# Residue replacements in a minibinder against the tail terminator

Target, the tail terminator: MASIREQILQSLTTTLAATSGVRAVYRSRAEAFGRSEAPVLVIQPGPGRAVRHSTCKLHHTLDVEVIVHTRGATPDSLADPIIVSAHALIMADTTIGGLAVDIVPTNSDPQIDPGDLSSMWWVHTYEVQYRTRDADLTQA

Starting minibinder, 82 residues: SGREEFNELLKEYEEIKKKYDEYVEKVKNIEIKRLLRKIGVLANYAVDDIIDELNFGKISVEEAKKRVKELIEMLKELIKSN

Predicted structure:
């Protein structure tokens, strides 16, 4: 059975499949994108931390990176309607189908590809809060 | 026994929580729906905490029953108010 973290990432990826204006949505991507693949959306985990909530429960804070990859003369302008669409989809259910207590945006970091100035990776970080048993990451 | 009564309250909680979730999905105002979904998750967390505290001897069975009853009544009131 998948961890609650993995279930959250899978649910968000499914939700974000409906994002307007992208050619594809990926749950992580190990290989570089070719020039014709943009625009795309990539969902991947960022840092997580846990604190003890109670005798046998952990409270987790997980960063989820929602990355908009665009290419063009003004790749930042091209990314805007994409993240507007993605954000609306995420915020429609901030409990992620009951897997989490909340999800909120916390950071936005545009990064131009140093090897190709027409290519941009805009990292939008969302913070997710959820709970698990201390001995079982698959159960709340 | 007190523990048998507690287990029956947990079953009652499960039934009202199911009705609560069904009700919440019918709510049209998105801001209210989001709040009610969050309340539903926090209520489940609270029940899990009550069970753990009872099992570790941190609260009595009578205190555990009181807290579950309060959650049941809160969910019932939220359904009726909307």
């Amino acid at each position: 059975m998948a961890s609650i973290r993995e279930q959250i990432l899978q649910s968000l990826t499914t939700t974000l499949a409906a994002t307007s204006g992208v050619r594809a949505v990926y749950r992580s991507r190990a290989e570089a994108f070719g020039r014709s693949e943009a625009p795309v959306l990539v969902i991947q985990p960022g840092p997580g931390r846990a604190v003890r909530h109670s005798t046998c429960k952990l409270h987790h804070t997980l960063d989820v990176e929602v990355i908009v990859h665009t290419r063009g003369a003004t790749p930042d302008s091209l990314a805007d309607p994409i993240i507007v669409s993605a954000h609306a989809l995420i915020m429609a259910d901030t409990t992620i189908g009951g897997l989490a207590v909340d999800i909120v945006p916390t950071n936005s970091d545009p990064q131009i590809d140093p090897g190709d100035l027409s290519s941009m990776w805009w990292v939008h970080t969302y913070e997710v809060q959820y709970r698990t048993r201390d001995a079982d990451l698959t159960q709340a | 026994s007190g523990r048998e009564e507690f287990n029956e309250l947990l079953k009652e909680y499960e039934e009202i929580k199911k009705k609560y979730d069904e009700y919440v999905e019918k709510v049209k105002n998105i801001e209210i729906k989001r709040l009610l979904r969050k309340i539903g998750v926090l209520a489940n967390y609270a029940v899990d905490d009550i069970i753990d505290e009872l099992n570790f001897g941190k609260i009595s069975v009578e205190e555990a029953k009181k807290r579950v009853k309060e959650l049941i009544e809160m969910l019932k009131e939220l359904i009726k108010s909307n």

All structures and outcomes here are computed, so any change in binding is a prediction rather than a measurement.

## R34V

Arg34, on the binder's second helix, only grazes the target's Met91 and Ala92. Replacing it with valine is disfavored by the calculation, and the starting design remains the parent sequence. Val34 rests against target Thr94, and binder Asp49 gains a salt bridge to target Arg131. The contacts alone do not explain the decline.

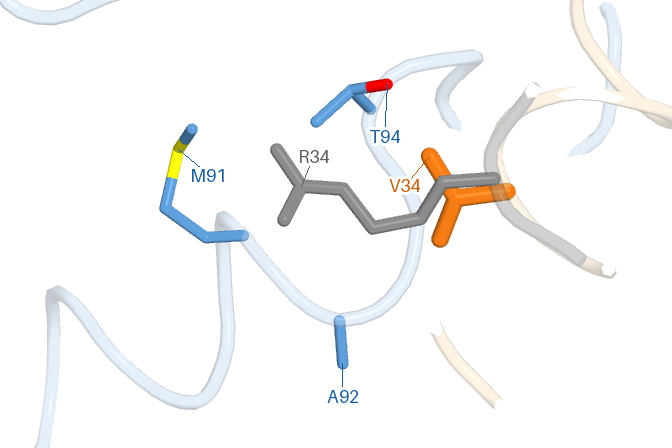
R34V beside target Met91, Ala92 and Thr94, with the old side chain gray, the new one orange and target residues blue. Each close-up shows one of several predicted models, with close polar atoms joined by dashes; the discussion ignores those that don't recur across predictions.

## R34N

This design puts asparagine in place of the same loosely engaged Arg34. The calculation strongly favors it, and it becomes the parent sequence. Asn34 hydrogen-bonds to the backbone of target Met91 and Thr94 and also lies against Thr94. Elsewhere, binder Ile30 settles onto target Ala92, and binder Asp49 pairs with target Lys57. A short amide probably suits this spot, where a target helix runs out into a loop and leaves backbone groups available, which valine's side chain cannot hydrogen-bond to.

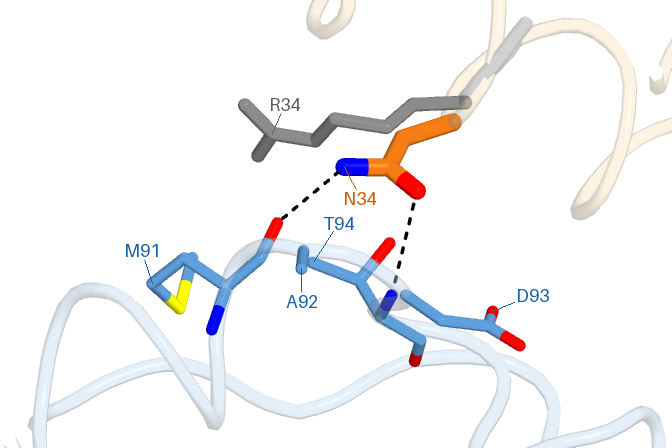
R34N with target Met91, Ala92, Asp93 and Thr94.

## I30F/F56V

These replacements lie at opposite ends of the binder's second helix, where Ile30 touches target Ala92 and Phe56 covers target Thr55 and Cys56. The pair is disfavored and is not kept. Phe30 finds no lasting partner, while Val56 just brushes Thr55. Both ends lose packing, so either could be responsible.

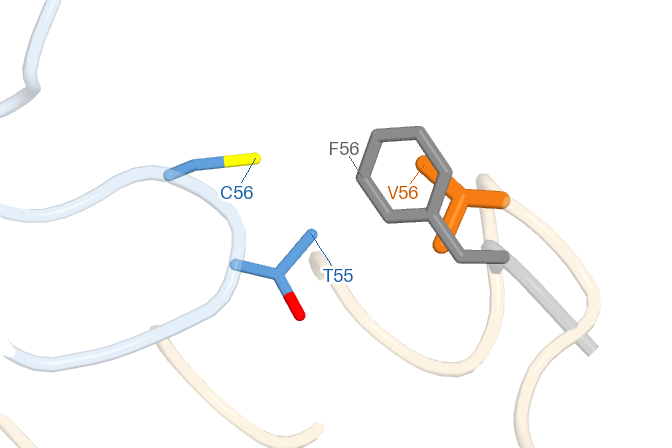
F56V with target Thr55 and Cys56.

## N34Q

Glutamine adds a methylene to binder Asn34, which bonds to the backbone of target Met91 and Thr94. This design is strongly disfavored by the calculation, so asparagine stays. Gln34 keeps those bonds and the Thr94 packing, and even reaches the backbone of target Ala92, but binder Ile30 loses its contact with Ala92. The longer side chain may make its bonds only by straining or by nudging the helix away. More hydrogen bonds need not mean better predicted binding.

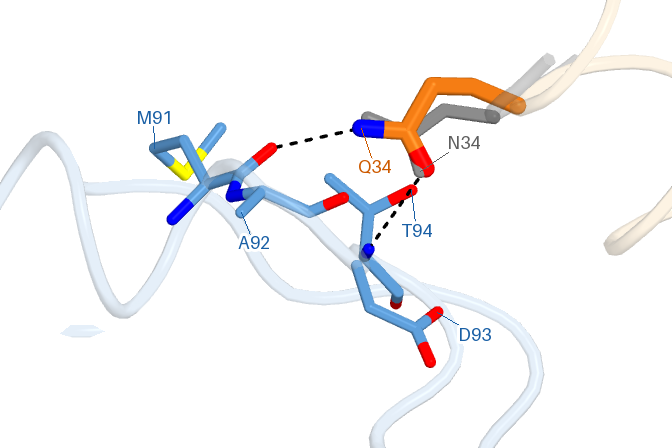
N34Q with target Met91, Ala92, Asp93 and Thr94.

## D48N

In the parent sequence, Asp48 makes only glancing contact with target Lys57 and Ala140. Changing it to asparagine leaves predicted binding about level, and the replacement is dropped. Asn48 bonds to Lys57 through its own backbone, and binder Tyr45 picks up contact with Ala140. The charge at position 48 seems to contribute little.

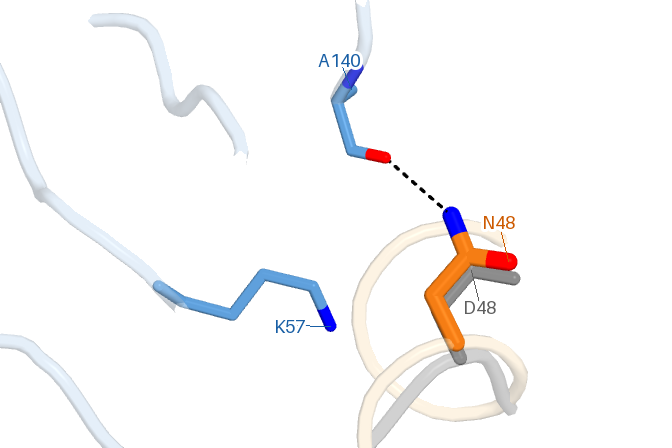
D48N with target Lys57 and Ala140.

## Y45W/D48N

Binder Tyr45 lies on target Val101 and Arg131 and hydrogen-bonds to the Arg131 backbone. Here it becomes tryptophan, while the peripheral Asp48 again becomes asparagine. The calculation has no real preference, and the parent sequence stands. Asn48 repeats its backbone bond to target Lys57. Trp45 spreads across target His59, Val101, Tyr130 and Arg131 but gives up the hydrogen bond. Since D48N alone is neutral, the broader packing plausibly just offsets that loss.

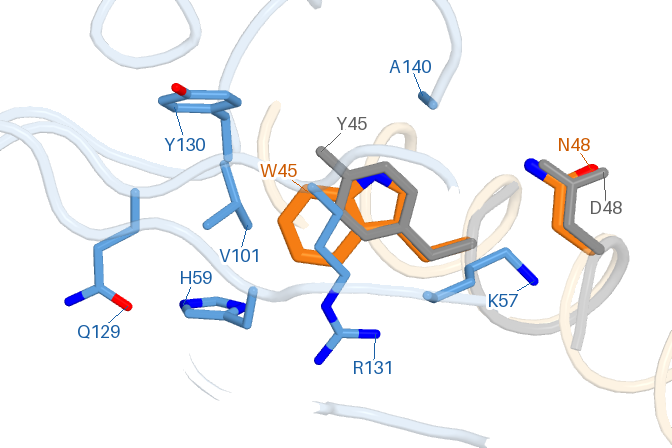
Y45W/D48N with target Lys57, His59, Val101, Gln129, Tyr130, Arg131 and Ala140.

## K58R

Lys58, in the loop after the binder's second helix, hydrogen-bonds to target Thr55. Arginine here is neither favored nor disfavored, so lysine is retained. Arg58 makes the same bond, suggesting that either long, basic side chain serves.

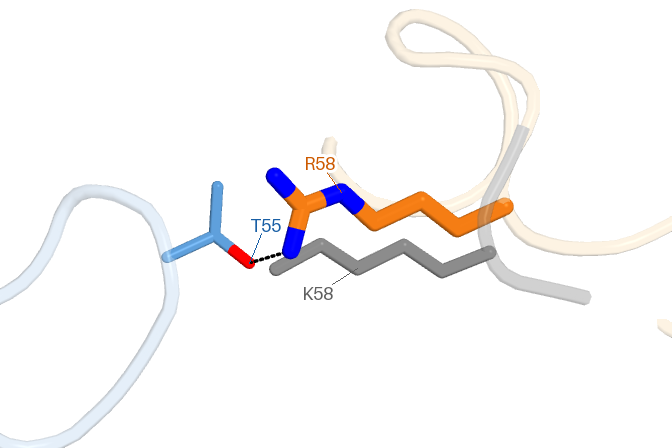
K58R with target Thr55.

## I30N

Binder Ile30, which leans on target Ala92, is replaced by asparagine. The calculation finds little difference, and isoleucine stays. Asn30 trades the nonpolar contact for a hydrogen bond to the backbone of target Met91. Farther along, the backbone of binder Tyr45 bonds to target Arg131, and binder Asp49 gains a salt bridge to Arg131 while losing its bond to target His53. These exchanges appear to cancel.

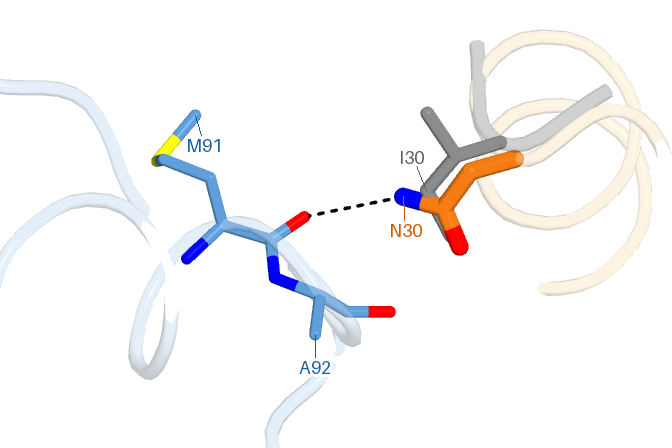
I30N with target Met91 and Ala92.

## D48E/D49K

Binder Asp48 sits lightly against target Lys57 and Ala140, whereas Asp49 hydrogen-bonds to target His53 and forms a salt bridge with Lys57. Lengthening the first and reversing the charge of the second is disfavored, and neither is carried forward. Glu48 reaches a salt bridge with target Arg133, but Lys49 loses both partners and merely skims target Ser54. A positive charge beside this basic patch is a likely liability, although the design does not separate the two replacements.

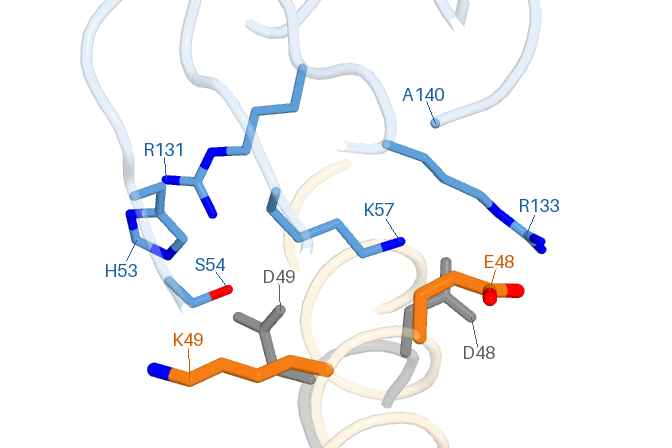
D48E/D49K with target His53, Ser54, Lys57, Arg131, Arg133 and Ala140.

## D48S

Serine now replaces binder Asp48, with its marginal contacts to target Lys57 and Ala140. This is favored by the calculation and joins N34N's predecessor change, R34N, in the parent sequence. Ser48 hydrogen-bonds to Lys57. Because asparagine also removes the charge yet brings no gain, the benefit more likely comes from the small size and placement of the hydroxyl.

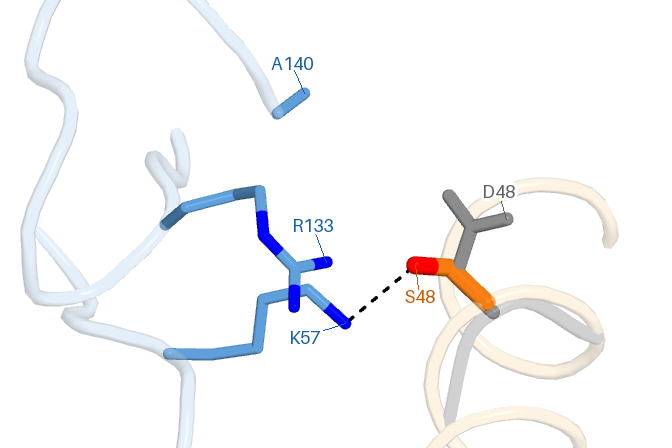
D48S with target Lys57, Arg133 and Ala140.

## N34F

Phenylalanine replaces binder Asn34, the partner of the target backbone at Met91 and Thr94. The calculation strongly disfavors the design, which is set aside. Phe34 contacts target Ala92 but cannot make the amide's bonds. Binder Ile30 comes off Ala92 and binder Arg37 off target Thr95, as though the ring were crowding out its neighbors. New bonds from binder Ser48, through its backbone to target Lys57 and to the backbone of target Ala140, do not compensate.

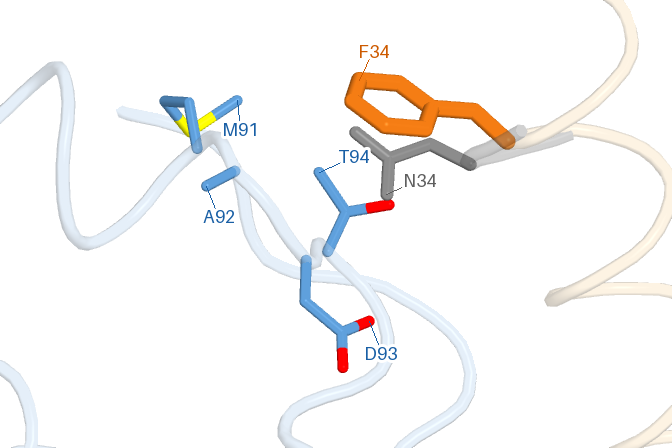
N34F with target Met91, Ala92, Asp93 and Thr94.

## V24A

Val24, on the binder's first helix, has no persistent contact with the target. Trimming it to alanine makes no appreciable difference to the calculation and is not adopted. Ala24 likewise stays clear of the interface.

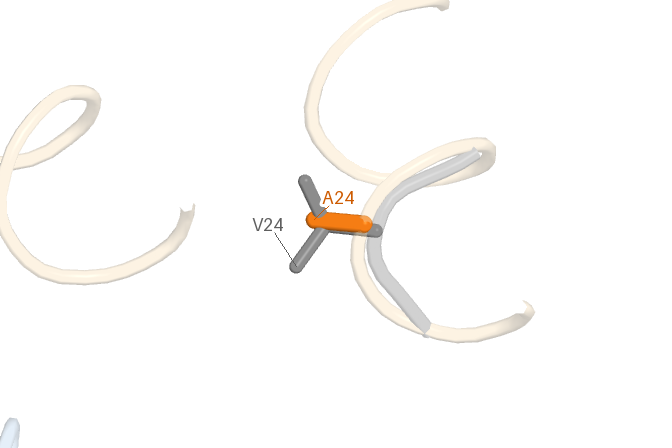
V24A, with no target residue near enough to be drawn.

## E22R

This replacement reverses the charge of Glu22, another first-helix residue without a regular partner on the target. Predicted binding is essentially unchanged, as is the parent sequence. Arg22 finds no partner either, so its charge is probably too remote to matter.

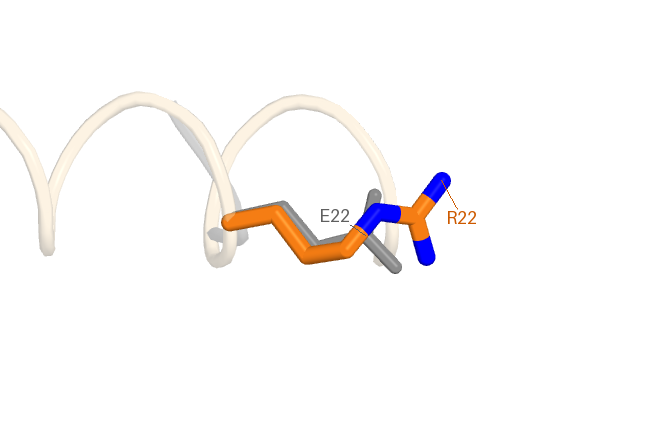
E22R, with no target residue close enough to appear.

## I30L/F56L

Leucine replaces both binder Ile30, on target Ala92, and binder Phe56, on target Thr55 and Cys56. The calculation favors the pair, and both enter the parent sequence. Leu30 keeps the Ala92 contact, and Leu56 keeps Thr55 but no longer engages Cys56. With no contact gained, the reason is unclear. Leucine's high helix propensity or a more comfortable fit may help, and neither position can be credited alone.

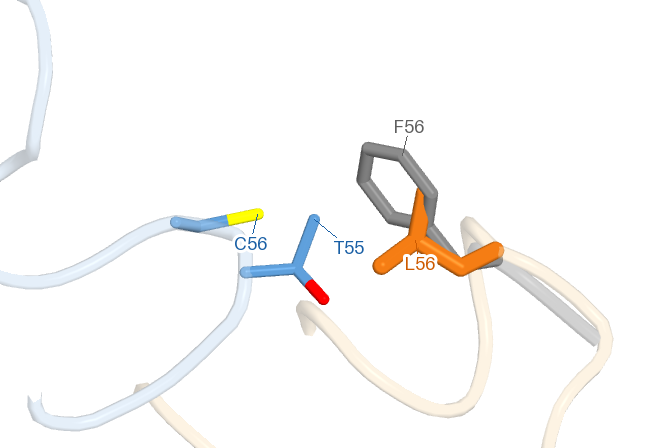
F56L with target Thr55 and Cys56.

## K38I

Binder Lys38 lays its chain against target Val101 and forms a salt bridge with target Asp102. Isoleucine in its place is disfavored by the calculation, so lysine remains. Ile38 preserves the Val101 contact but cannot pair with Asp102, which points to the lost salt bridge as the cost.

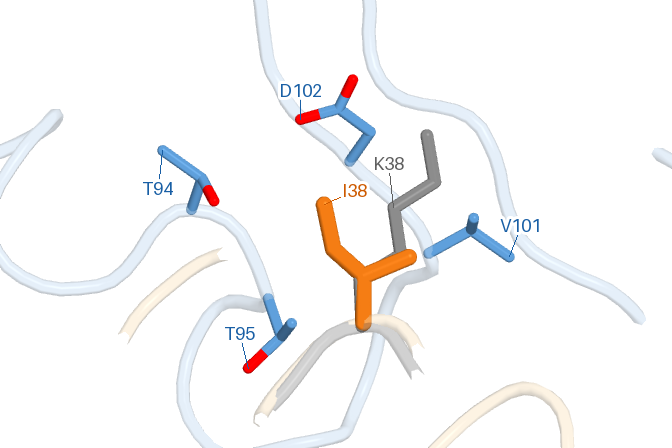
K38I with target Thr94, Thr95, Val101 and Asp102.

## R37W

Binder Arg37 hydrogen-bonds to the backbone of target Ala92, forms a salt bridge with target Asp93, and lies along Asp93 and Thr95. The calculation disfavors tryptophan here, and arginine is kept. Trp37 retains only the Thr95 contact. Aromatic bulk is apparently a poor substitute for a guanidinium group that satisfies both the backbone and the acid.

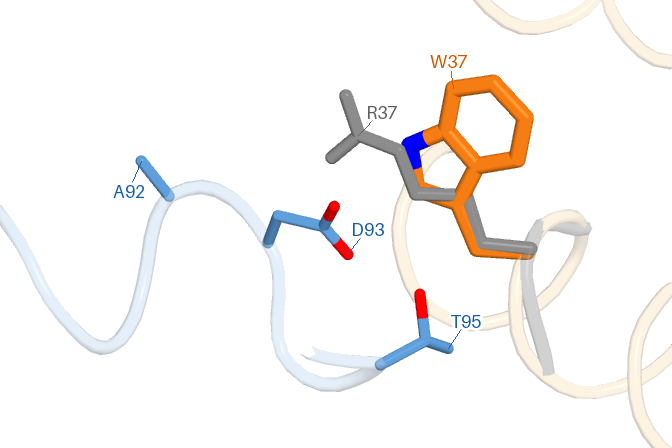
R37W with target Ala92, Asp93 and Thr95.

## D49A

Alanine removes the carboxylate with which binder Asp49 engages target His53 and Lys57. The design is disfavored and goes no further. Ala49 scarcely reaches Lys57. Binder Tyr45 and Ser48 gain contacts with target Ala140, and binder Lys58 settles against target Thr55, but these do not make up the difference. This single replacement supports the inference from D48E/D49K that the acid at position 49 matters.

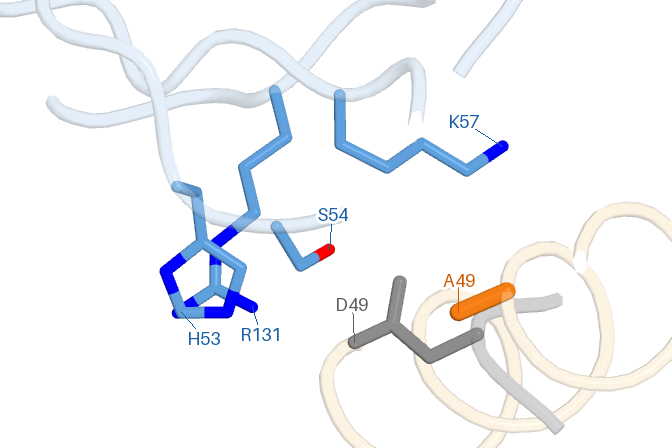
D49A with target His53, Ser54, Lys57 and Arg131.

## K38Y/Y45K

This design swaps two binder residues that share target Val101: Lys38, which also pairs with target Asp102, and Tyr45, which also holds target Arg131. It is strongly disfavored by the calculation, and the parent sequence is unchanged. The complex cannot be modeled reliably, so no new contacts can be assigned. Presumably it hurts to remove the Asp102 salt bridge while putting a positive charge near Arg131, but the two effects cannot be separated.

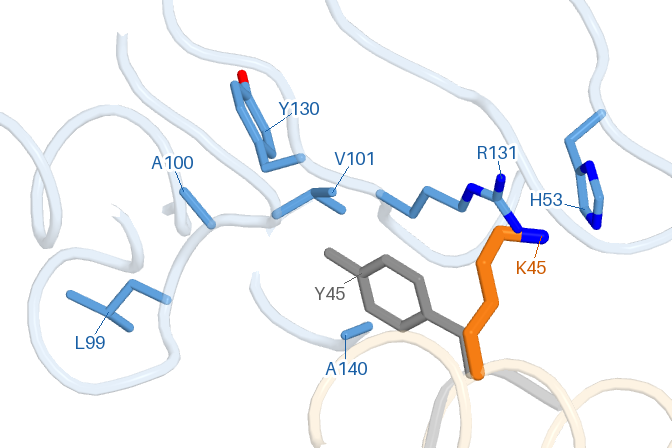
Y45K laid onto the earlier design's pose, with target His53, Leu99, Ala100, Val101, Tyr130, Arg131 and Ala140.

## N34R

The original arginine returns in place of binder Asn34, which bonds to the backbone of target Met91 and Thr94. The reversal is disfavored, and asparagine stays. Arg34 touches Thr94 without making those bonds, while binder Leu30 loses target Ala92 and binder Arg37 loses target Thr95. As with glutamine and phenylalanine, a larger residue seems to unsettle the neighboring packing.

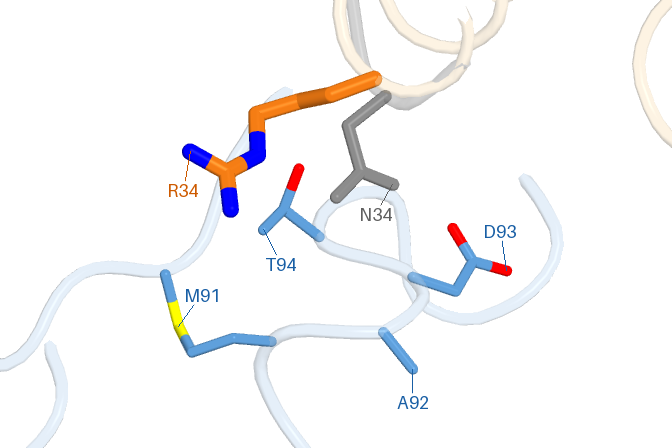
N34R with target Met91, Ala92, Asp93 and Thr94.

## The resulting design

The best design overall carries I30L/R34N/D48S/F56L. The calculation strongly favors it over the starting design and models its interface with confidence.

Final sequence: SGREEFNELLKEYEEIKKKYDEYVEKVKNLEIKNLLRKIGVLANYAVSDIIDELNLGKISVEEAKKRVKELIEMLKELIKSN

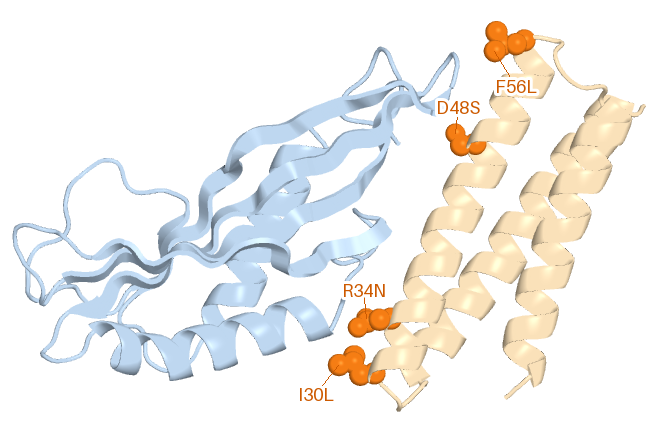
The whole final complex, with the target pale blue, the binder pale orange and side chains that differ from the start as orange spheres.

## What this target wants from a binder

The predictions favor one helix, the binder's second, running from the target's Met91 to Thr95 segment, across Val101, to the basic patch around Lys57. At the first of these sites they favor asparagine at binder position 34, apparently just the right length to bond to the target backbone. Valine, glutamine, phenylalanine and arginine all fare less well. Beside it, they favor keeping Arg37 for target Asp93 and Lys38 for target Asp102, rather than trading those charges for hydrophobic bulk.

In the middle, binder Val41, Leu42 and Tyr45 cover target Val101. The first two are untested, and position 45 appears to accept either tyrosine or tryptophan. Swapping the residues at 38 and 45 is best avoided.

At the basic patch, the predictions favor a small hydroxyl at binder position 48 and aspartate at 49, so removing or reversing the latter's charge is a poor bet. Binder Asp52, also untested, bridges target Lys57 and Arg133. At the ends of the helix, leucines at 30 and 56 are favored as a pair, whereas phenylalanine at 30 with valine at 56 is disfavored. Lysine and arginine serve about equally at 58, and the replacements tried on the first helix leave predicted binding much as it was.